The target is a PAAR-like protein from Pseudomonadota.

Target sequence: MPGFLLHSGALVTCSHLGTAEPMTVSPQVSVSGQPIVTQTSTYGVTACQLPTVSSGAPPCASASWLCGATQVFSNGAPVLLTDSQSVCAPTGTPLIIGLTQFAVKGQ

Starting nanobody, numbered sequentially along its chain: QVQLQESGGGLVQAGGSLRLSCAASGTISSLSPTGWYRQAPGKEREFVAAIFWNGRTNYADSVKGRFTISRDNAKNTVYLQMNSLKPEDTAVYYCAVLNYDYDYYDKNMYWGQGTQVTVSS

Predicted structure:
């Protein structure tokens, strides 16, 4: 699916409004003055508001990507797009990609 | 600066319905995720529901199928429709907005003061 490229400054949250930030970036490529991120980038999640004594799952702490772009790569890894799919640990729920930039699309 | 005001709480019998409103003052983007949380006496605050910029929603398992979150961007208001209420839904309900500053990539969470919901058996 086409989508806009994610960069390190994009608004990314867990499904419970925790803030997600990339632990690694692809420094070779930038959009809007920010490095892009690829499928190999693990995100750290902070401030997830799930209770620590769970009636469900413990708070989201990290996330990894299941897929990225099919046609655009950086260092052999797919770049991430606004429609890229992810999974948070330990909750098993996806990251929600909010706002990134609107100049550069990929597939 | 964003301030949030919840309303619509009250006392209701089990099986009844309430609709909570969260009105925002100040400027928030329609892209900002907004959610509802609740806290019963002696318990941690827990997630209830969230609505995201693209209309996606997420619900806690305990409320799924009974509660519906929605947003009216023209009124700068988010709603929580609560149906089939149970005594365990009794709590103070808070709305929260994760406001995103696109120019600086800052993310700031704002909370309302809460509205009490009491469900009697």
């Amino acid at each position: 699916m086409p989508g806009f490229l994610l960069h390190s400054g994009a608004l990314v949250t867990c499904s419970h409004l925790g803030t997600a930030e990339p632990m690694t970036v692809s420094p070779q490529v930038s959009v809007s003055g920010q490095p892009i991120v690829t499928q190999t980038s693990t995100y750290g999640v902070t401030a997830c508001q799930l209770p620590t004594v769970s009636s469900g799952a413990p708070p989201c702490a990290s996330a990894s990507w299941l897929c990225g772009a099919t046609q655009v790569f950086s260092n052999g890894a797919p770049v991430l797009l606004t429609d890229s799919q992810s999974v948070c640990a330990p909750t098993g729920t996806p990251l929600i990609i909010g706002l990134t930039q609107f100049a550069v699309k990929g597939q | 600066q964003v301030q949030l005001q919840e309303s619509g709480g009250g006392l209701v019998q089990a099986g009844g319905s309430l609709r909570l409103s969260c009105a925002a003052s100040g400027t928030i983007s329609s892209l900002s995720p907004t959610g509802w949380y609740r806290q019963a006496p002696g318990k941690e605050r827990e997630f209830v529901a969230a609505i995201f910029w693209n209309g996606r929603t997420n619900y806690a398992d305990s409320v799924k199928g009974r509660f519906t979150i929605s947003r009216d961007n023209a009124k700068n208001t988010v709603y929580l429709q609560m149906n089939s209420l149970k005594p365990e839904d009794t709590a103070v309900y808070y709305c929260a907005v994760l406001n995103y500053d696109y120019d600086y990539y800052d993310k700031n969470m704002y909370w309302g003061q809460g509205t009490q919901v009491t469900v009697s058996s």

All structures here, and all verdicts on whether binding rises, falls or holds, are computed rather than measured.

## Glutamate at 52

What happens on swapping the nanobody's phenylalanine 52 to glutamate, in CDR2? Predicted binding is weaker, so the starting design remains the parent sequence. Phe52 lies against the target's Ser15, Leu17 and Ile96, while the variant has no reliable pose. A charge probably suits this largely greasy patch poorly.

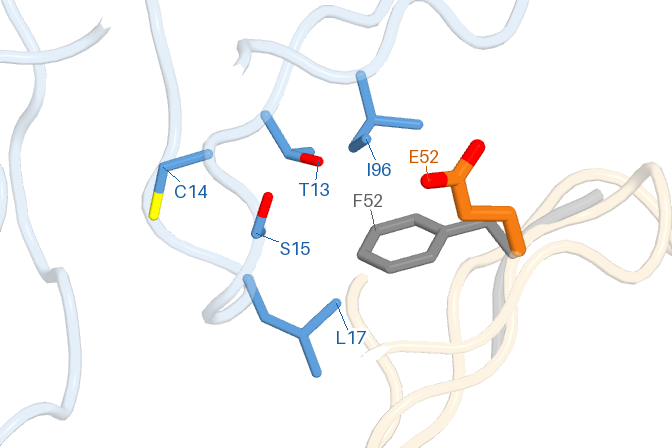
Phenylalanine 52 (gray) to glutamate (orange), overlaid on the parent's pose, with target Ser15, Leu17 and Ile96 in blue. Throughout, dashed lines are the polar contacts of just the one model drawn; a bond that most other predictions lack is treated as absent in the text.

## Phenylalanine at 109

How does methionine 109 to phenylalanine, in CDR3, fare? It scores below the parent sequence and is dropped. Met109 rests on the target's Leu17, but the variant cannot be placed with confidence. Both side chains are hydrophobic, and the contacts leave the loss unexplained.

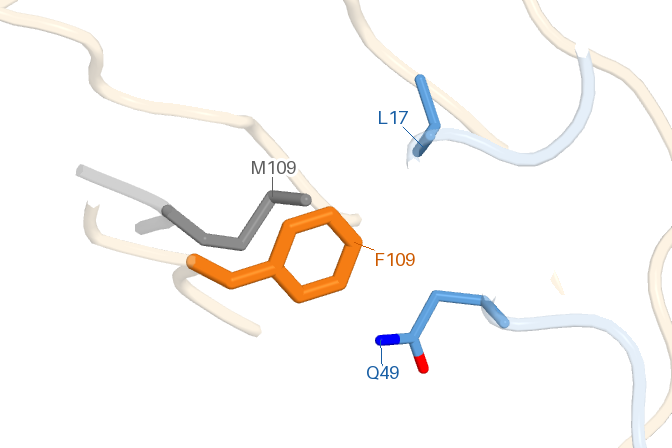
Methionine 109 to phenylalanine, near target Leu17 and Gln49.

## Leucine at 96

What about alanine 96 to leucine, in CDR3? Computed binding goes up, and this variant becomes the parent sequence. Alanine only grazes the target's Leu17, whereas leucine reaches far enough to pack against it, probably burying more nonpolar surface. The nanobody's Glu44 also gains contact with target Val53.

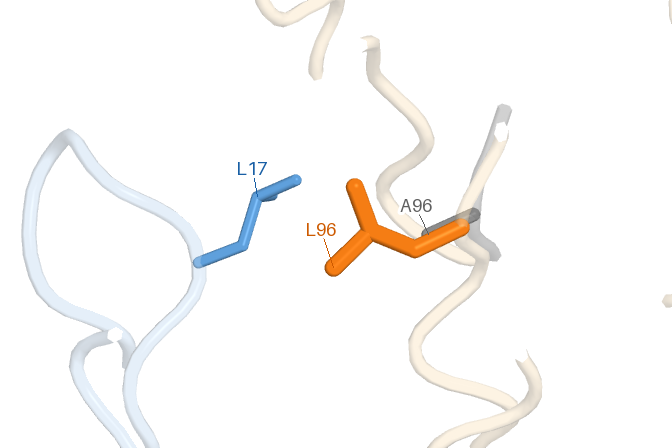
Alanine 96 to leucine, beside target Leu17.

## Tyrosine at 31

What comes of leucine 31 to tyrosine, in CDR1? Predicted binding is stronger, and Tyr31 joins the parent sequence. Either side chain sits against the target's Leu99, which the broad ring may cover better. The contacts do not establish why it wins, since the nanobody's Trp53 also loses its hydrogen bond to the backbone of target Ile97.

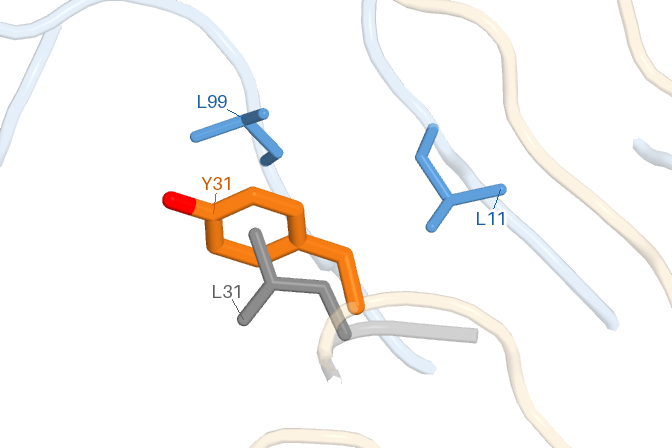
Leucine 31 to tyrosine, near target Leu11 and Leu99.

## Valine at 53

What does tryptophan 53 to valine, in CDR2, do? Computed binding goes down sharply, and the swap is set aside. Trp53 lies over the target's Gly98, and with valine no dependable pose emerges. Glycine leaves the backbone open to a flat ring, and in this parent sequence the smaller valine may not make up for that cover.

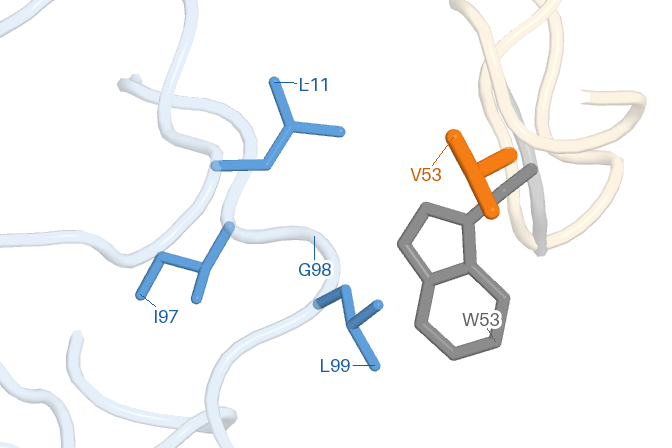
Tryptophan 53 to valine, overlaid on the parent's pose, near target Ile97 and Gly98.

## Serine at 100

How does the design respond to tyrosine 100 to serine, in CDR3? It scores far below the parent sequence, which keeps its tyrosine. Tyr100 hydrogen-bonds to the backbone of target Gly9 and packs against Ala10, Leu11 and Leu99. The variant's placement is uncertain. Serine retains a hydroxyl but probably lacks the reach and surface for either job.

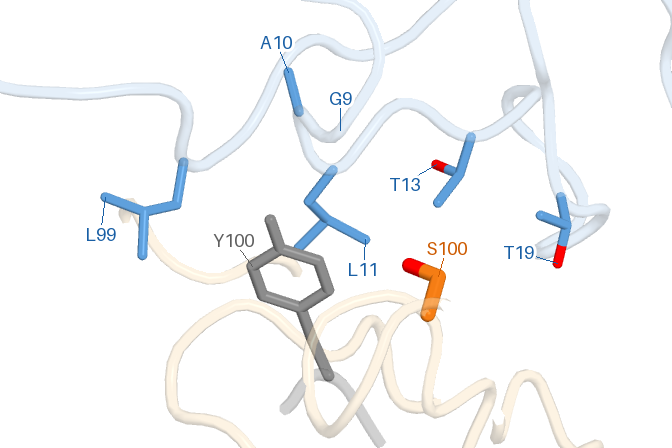
Tyrosine 100 to serine, overlaid on the parent's pose, among target Gly9, Ala10, Leu11 and Leu99.

## Lysine at 102

What follows from tyrosine 102 to lysine, in CDR3? Predicted binding is weaker, so Tyr102 stays. Lysine still touches the target's Leu99, though a flexible, charged chain is probably a poorer partner for it than a ring. The nanobody's Arg45 also stops packing against target Gln49.

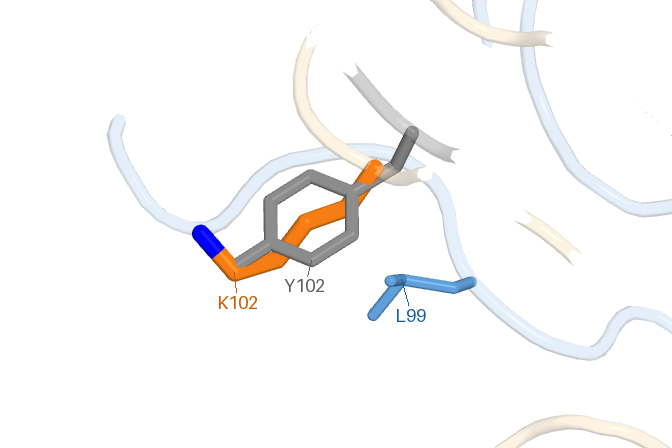
Tyrosine 102 to lysine, beside target Leu99.

## Methionine at 52

Where does phenylalanine 52 to methionine leave the design? It falls far below the parent sequence and is discarded. Methionine keeps the target's Leu17 and Ile96 but loses Ser15. Elsewhere, the nanobody's Arg45 lets go of target Gln49 and its Arg56 of target Ile96, although its Glu44 gains a hydrogen bond to the backbone of target Thr52. Hydrophobicity alone seems insufficient here, and the ring's shape probably matters.

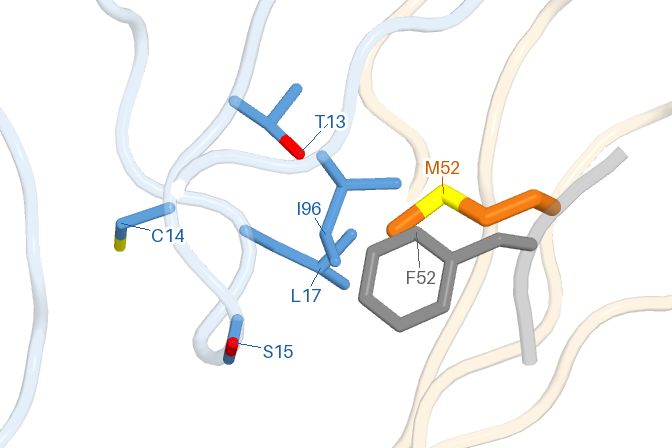
Phenylalanine 52 to methionine, beside target Ser15, Leu17 and Ile96.

## Glycine at 102

And tyrosine 102 to glycine? Computed binding drops steeply, leaving the parent sequence unchanged. No trustworthy pose is found. Glycine removes the side chain that meets target Leu99 and may also loosen CDR3, which would fit the milder loss with lysine.

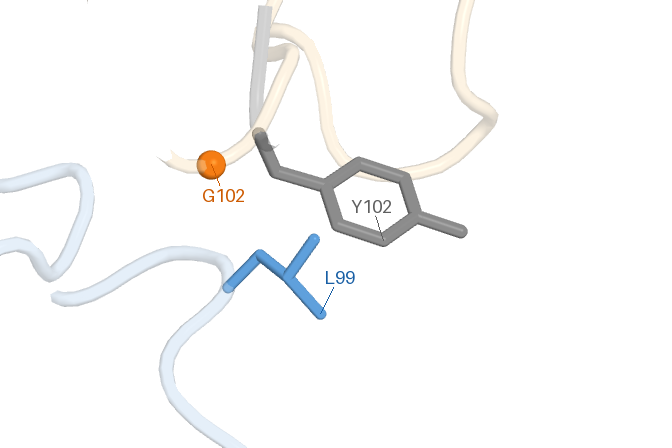
Tyrosine 102 to glycine, near target Leu99.

## Asparagine at 109

What is the effect of methionine 109 to asparagine? Predicted binding is weaker, and methionine is retained. In this parent sequence Met109 only brushes the target's Leu17, Ala47 and Gln49, and asparagine does the same, so the contacts do not account for the difference.

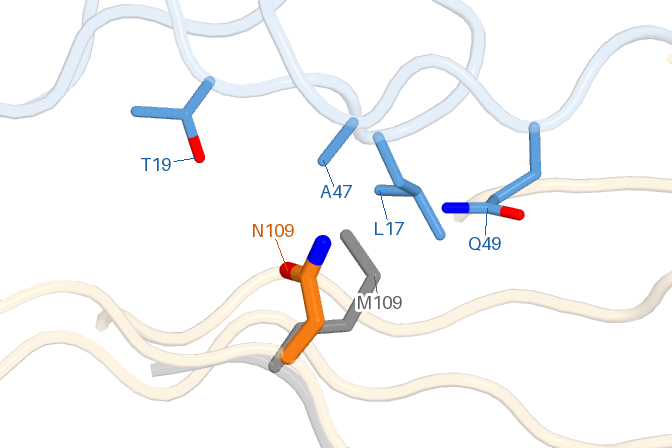
Methionine 109 to asparagine, near target Leu17, Ala47 and Gln49.

## Positions 34, 35, 50 and 53

What if threonine 34 to alanine and glycine 35 to aspartate in CDR1 accompany alanine 50 to phenylalanine and tryptophan 53 to histidine in CDR2? The variant scores far below the parent sequence and is rejected. Originally Thr34 and Gly35 skim the target's Leu17, Ala50 packs against it, and Trp53 covers target Gly98. The variant has no convincing pose. Added charge and bulk may crowd Leu17, but no single swap can be blamed.

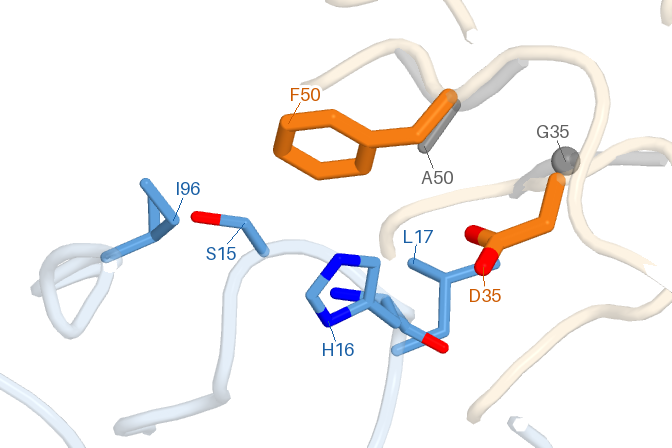
Alanine 50 to phenylalanine and glycine 35 to aspartate, overlaid on the parent's pose, near target His16 and Leu17.

## Positions 33, 53, 99 and 105

How do proline 33 to asparagine in CDR1, tryptophan 53 to valine in CDR2, and asparagine 99 to aspartate and tyrosine 105 to phenylalanine in CDR3 fare together? Predicted binding is much stronger, and all four enter the parent sequence.

Asn33 trades proline's packing on target Leu11 and Leu17 for a hydrogen bond to Thr13. Val53 meets target Leu11 as well as Gly98. Phe105 keeps tyrosine's contacts with target His7, Gly9 and Gln34, and neither residue at 99 touches the target steadily. The nanobody's Leu98 shifts from target Thr13 to Leu11, its Tyr102 reaches target Gln101, and its Glu44 bonds to the backbone of target Thr52. This variant cannot apportion the credit, but Val53, costly alone, evidently fits in this company.

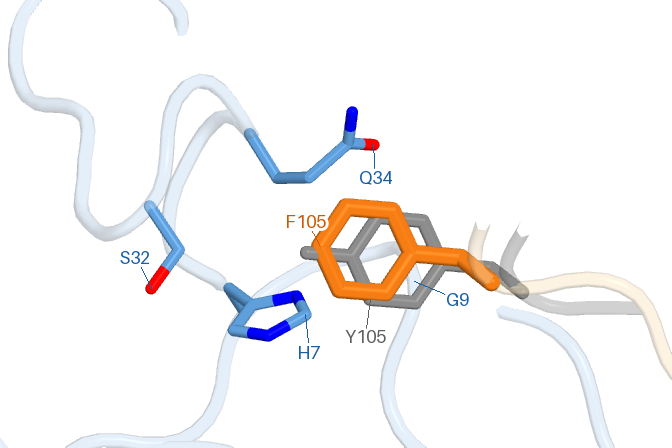
Tyrosine 105 to phenylalanine, beside target His7, Gly9 and Gln34.

## Positions 56, 96, 105 and 109

What results from arginine 56 to asparagine in CDR2, with leucine 96 to alanine, phenylalanine 105 to tyrosine and methionine 109 to tyrosine? Computed binding goes down, and none is kept. Tyr105 adds a hydrogen bond to the backbone of target Ser32, and Tyr109 bonds to target Thr19 and the Leu17 backbone. Position 56 stays peripheral.

However, Ala96 loses hold of target Leu17, although the nanobody's Asn33 and Tyr37 now touch it. Those two in turn lose hydrogen bonds to target Thr13 and the Gln49 backbone, respectively. The new polar contacts apparently do not repay the losses.

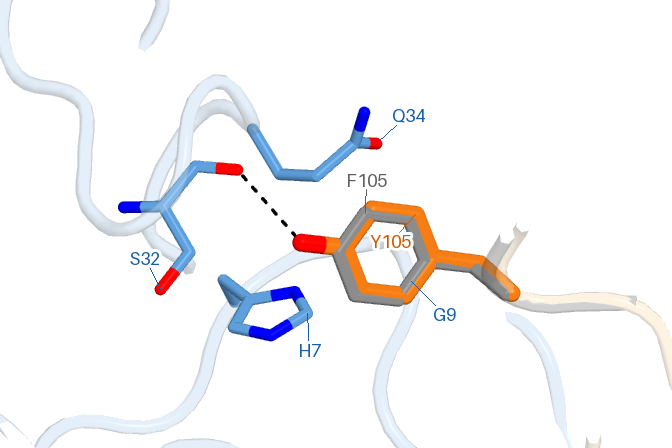
Phenylalanine 105 to tyrosine, near target His7, Gly9, Ser32 and Gln34.

## Positions 35, 54, 105 and 107

What about glycine 35 to isoleucine, asparagine 54 to methionine in CDR2, phenylalanine 105 to tyrosine and lysine 107 to phenylalanine in CDR3? Predicted binding is far weaker, so the parent sequence stands. The variant's pose is unresolved. Gly35 and Asn54 scarcely touch the target, and Phe105 sits by target His7, Gly9 and Gln34. Lys107 forms a salt bridge with target Glu21, bonds to the Ala10 backbone and leans on Leu11. Losing its charge is a plausible cause, though not isolated here.

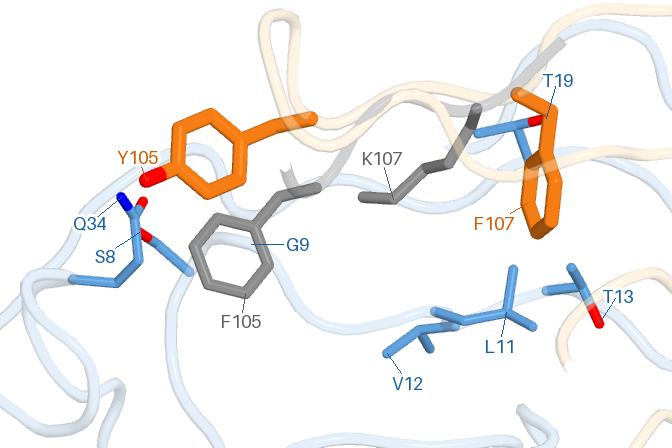
Lysine 107 to phenylalanine and phenylalanine 105 to tyrosine, overlaid on the parent's pose, near target Gly9, Leu11 and Gln34.

## Positions 33, 56, 58 and 107

How does a variant combining asparagine 33 to threonine, arginine 56 to phenylalanine, asparagine 58 to glutamine in CDR2 and lysine 107 to tyrosine compare? It scores well below the parent sequence and goes no further. No credible pose is obtained. Arg56 contributes little direct contact, but Asn33 bonds to target Thr13, Asn58 to the target's Ser15 backbone, and Lys107 pairs with target Glu21. Such links depend on reach and chemistry, so disturbing any of them could contribute.

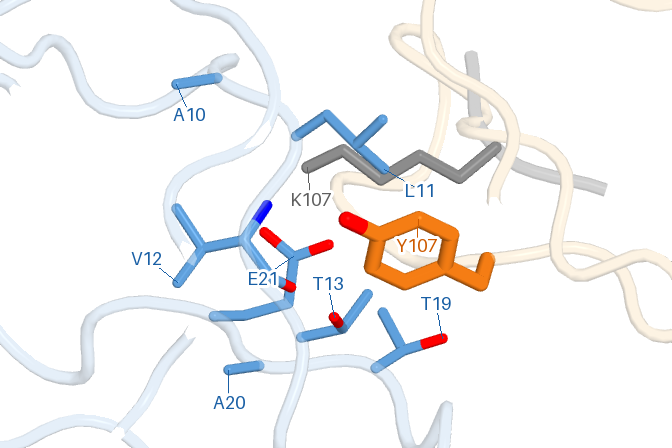
Lysine 107 to tyrosine, overlaid on the parent's pose, near target Ala10, Leu11 and Glu21.

## Serine at 107

What does lysine 107 to serine do alone? Computed binding goes down a long way, and lysine stays. Serine loses the links to target Glu21 and Ala10 and barely reaches Leu11. The nanobody's Glu44 and Val53 also lose contacts, while its Phe105 gains one with target Ser32. The site seems to need both lysine's length and its positive tip.

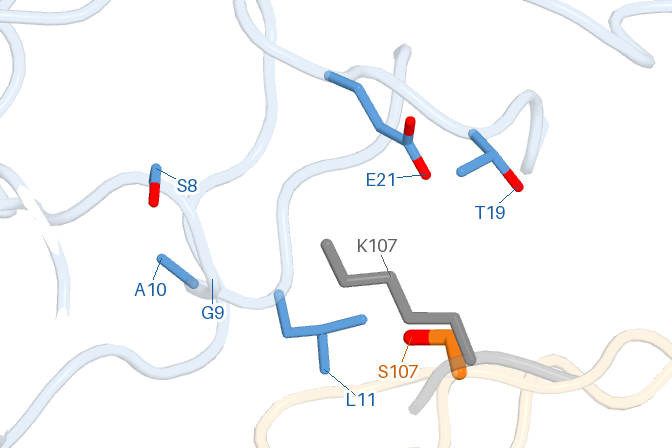
Lysine 107 to serine, near target Ala10, Leu11 and Glu21.

## Arginine at 52

What happens with phenylalanine 52 to arginine? Predicted binding is much weaker, and the swap is not adopted. The ring's packing on target Ser15, Leu17 and Ile96 gives way to an uncertain pose. Together with glutamate and methionine, this suggests that the patch prefers a rigid, uncharged ring.

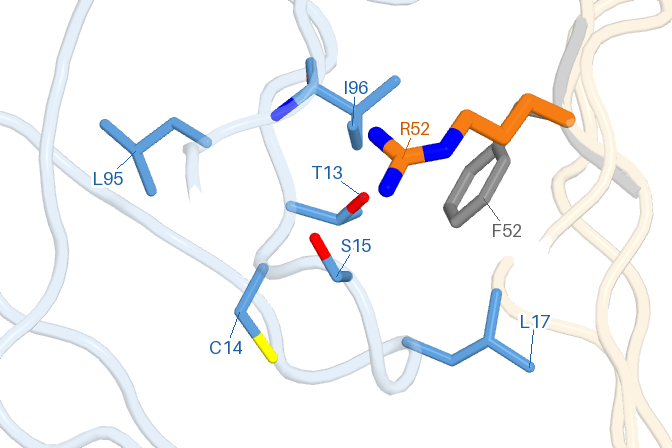
Phenylalanine 52 to arginine, overlaid on the parent's pose, near target Ser15, Leu17 and Ile96.

## Proline at 33

What comes of changing asparagine 33 to proline, its starting residue? The variant scores below the parent sequence, so Asn33 remains. Proline packs against target Leu11 but cannot hydrogen-bond to Thr13. The nanobody's Tyr102 also loses target Gln101 and Phe102, while its Glu46 gains target Pro51. This lone reversal shows that Asn33 helps predicted binding here, probably through its hydrogen bond.

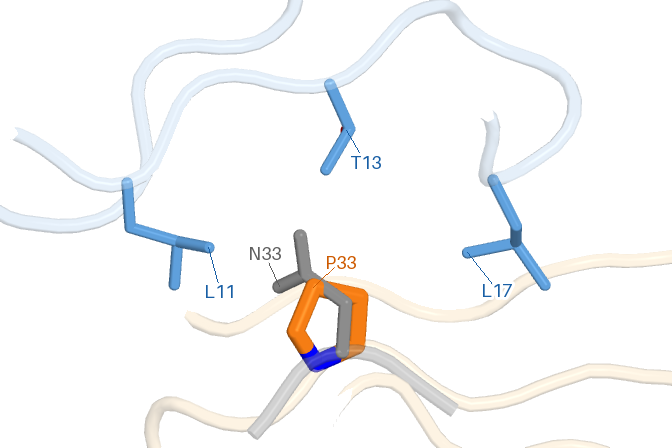
Asparagine 33 to proline, near target Leu11, Thr13 and Leu17.

## Positions 33, 96, 99 and 105

How do asparagine 33 to arginine, leucine 96 to alanine, aspartate 99 to asparagine and phenylalanine 105 to tyrosine perform together? Computed binding falls heavily, and the parent sequence is kept. The variant cannot be positioned reliably. It replaces the partner of target Thr13 and shortens a partner of Leu17, either of which could hurt. The effects of noncontacting position 99 and the ring beside target Gln34 cannot be separated out.

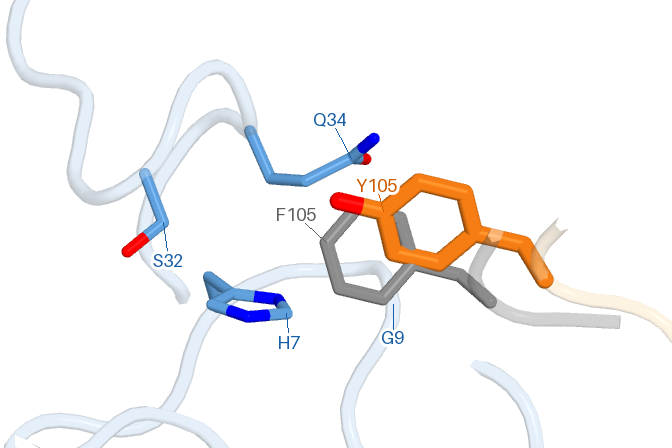
Phenylalanine 105 to tyrosine, near target His7, Gly9 and Gln34.

## What the target wants

The best design carries Tyr31, Asn33, Val53, Leu96, Asp99 and Phe105. Its predicted binding is much stronger than the starting nanobody's, and its interface is modelled with confidence.

Final sequence: QVQLQESGGGLVQAGGSLRLSCAASGTISSYSNTGWYRQAPGKEREFVAAIFVNGRTNYADSVKGRFTISRDNAKNTVYLQMNSLKPEDTAVYYCLVLDYDYDYFDKNMYWGQGTQVTVSS

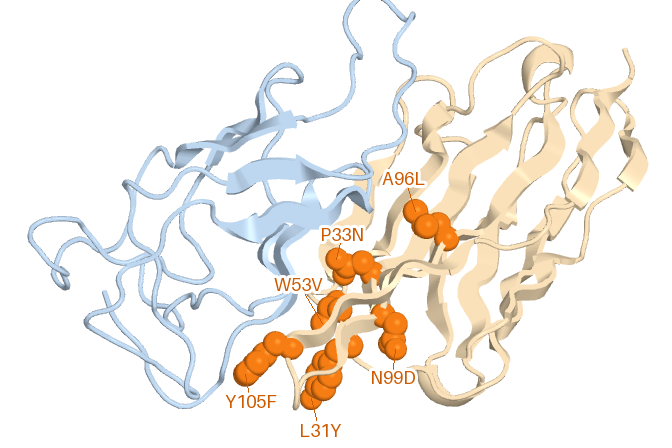
The final complex, with the target pale blue, the nanobody pale orange and side chains that differ from the start as orange spheres.

The predictions favor nonpolar cover for the target's exposed hydrophobic residues. Around target Leu17, that means the nanobody's Phe52 ring and a leucine rather than alanine at 96. Around target Leu99, it means the aromatic side chains of Tyr31, Tyr100 and Tyr102, with Tyr100 also bonding to the target's Gly9 backbone.

They also favor well-placed polar partners: Lys107 for target Glu21 and the Ala10 backbone, and Asn33 for target Thr13. The nanobody's Asn58 and framework Tyr37, Glu44 and Arg45 supply further hydrogen bonds, though none is tested alone. Val53, Asp99 and Phe105 are supported only as part of a combination.

The swaps to avoid, by these predictions, are a charge or flexible chain at 52, a small residue at 100, lysine or glycine at 102, loss of lysine at 107, phenylalanine or asparagine at 109, and valine at 53 without its accompanying swaps.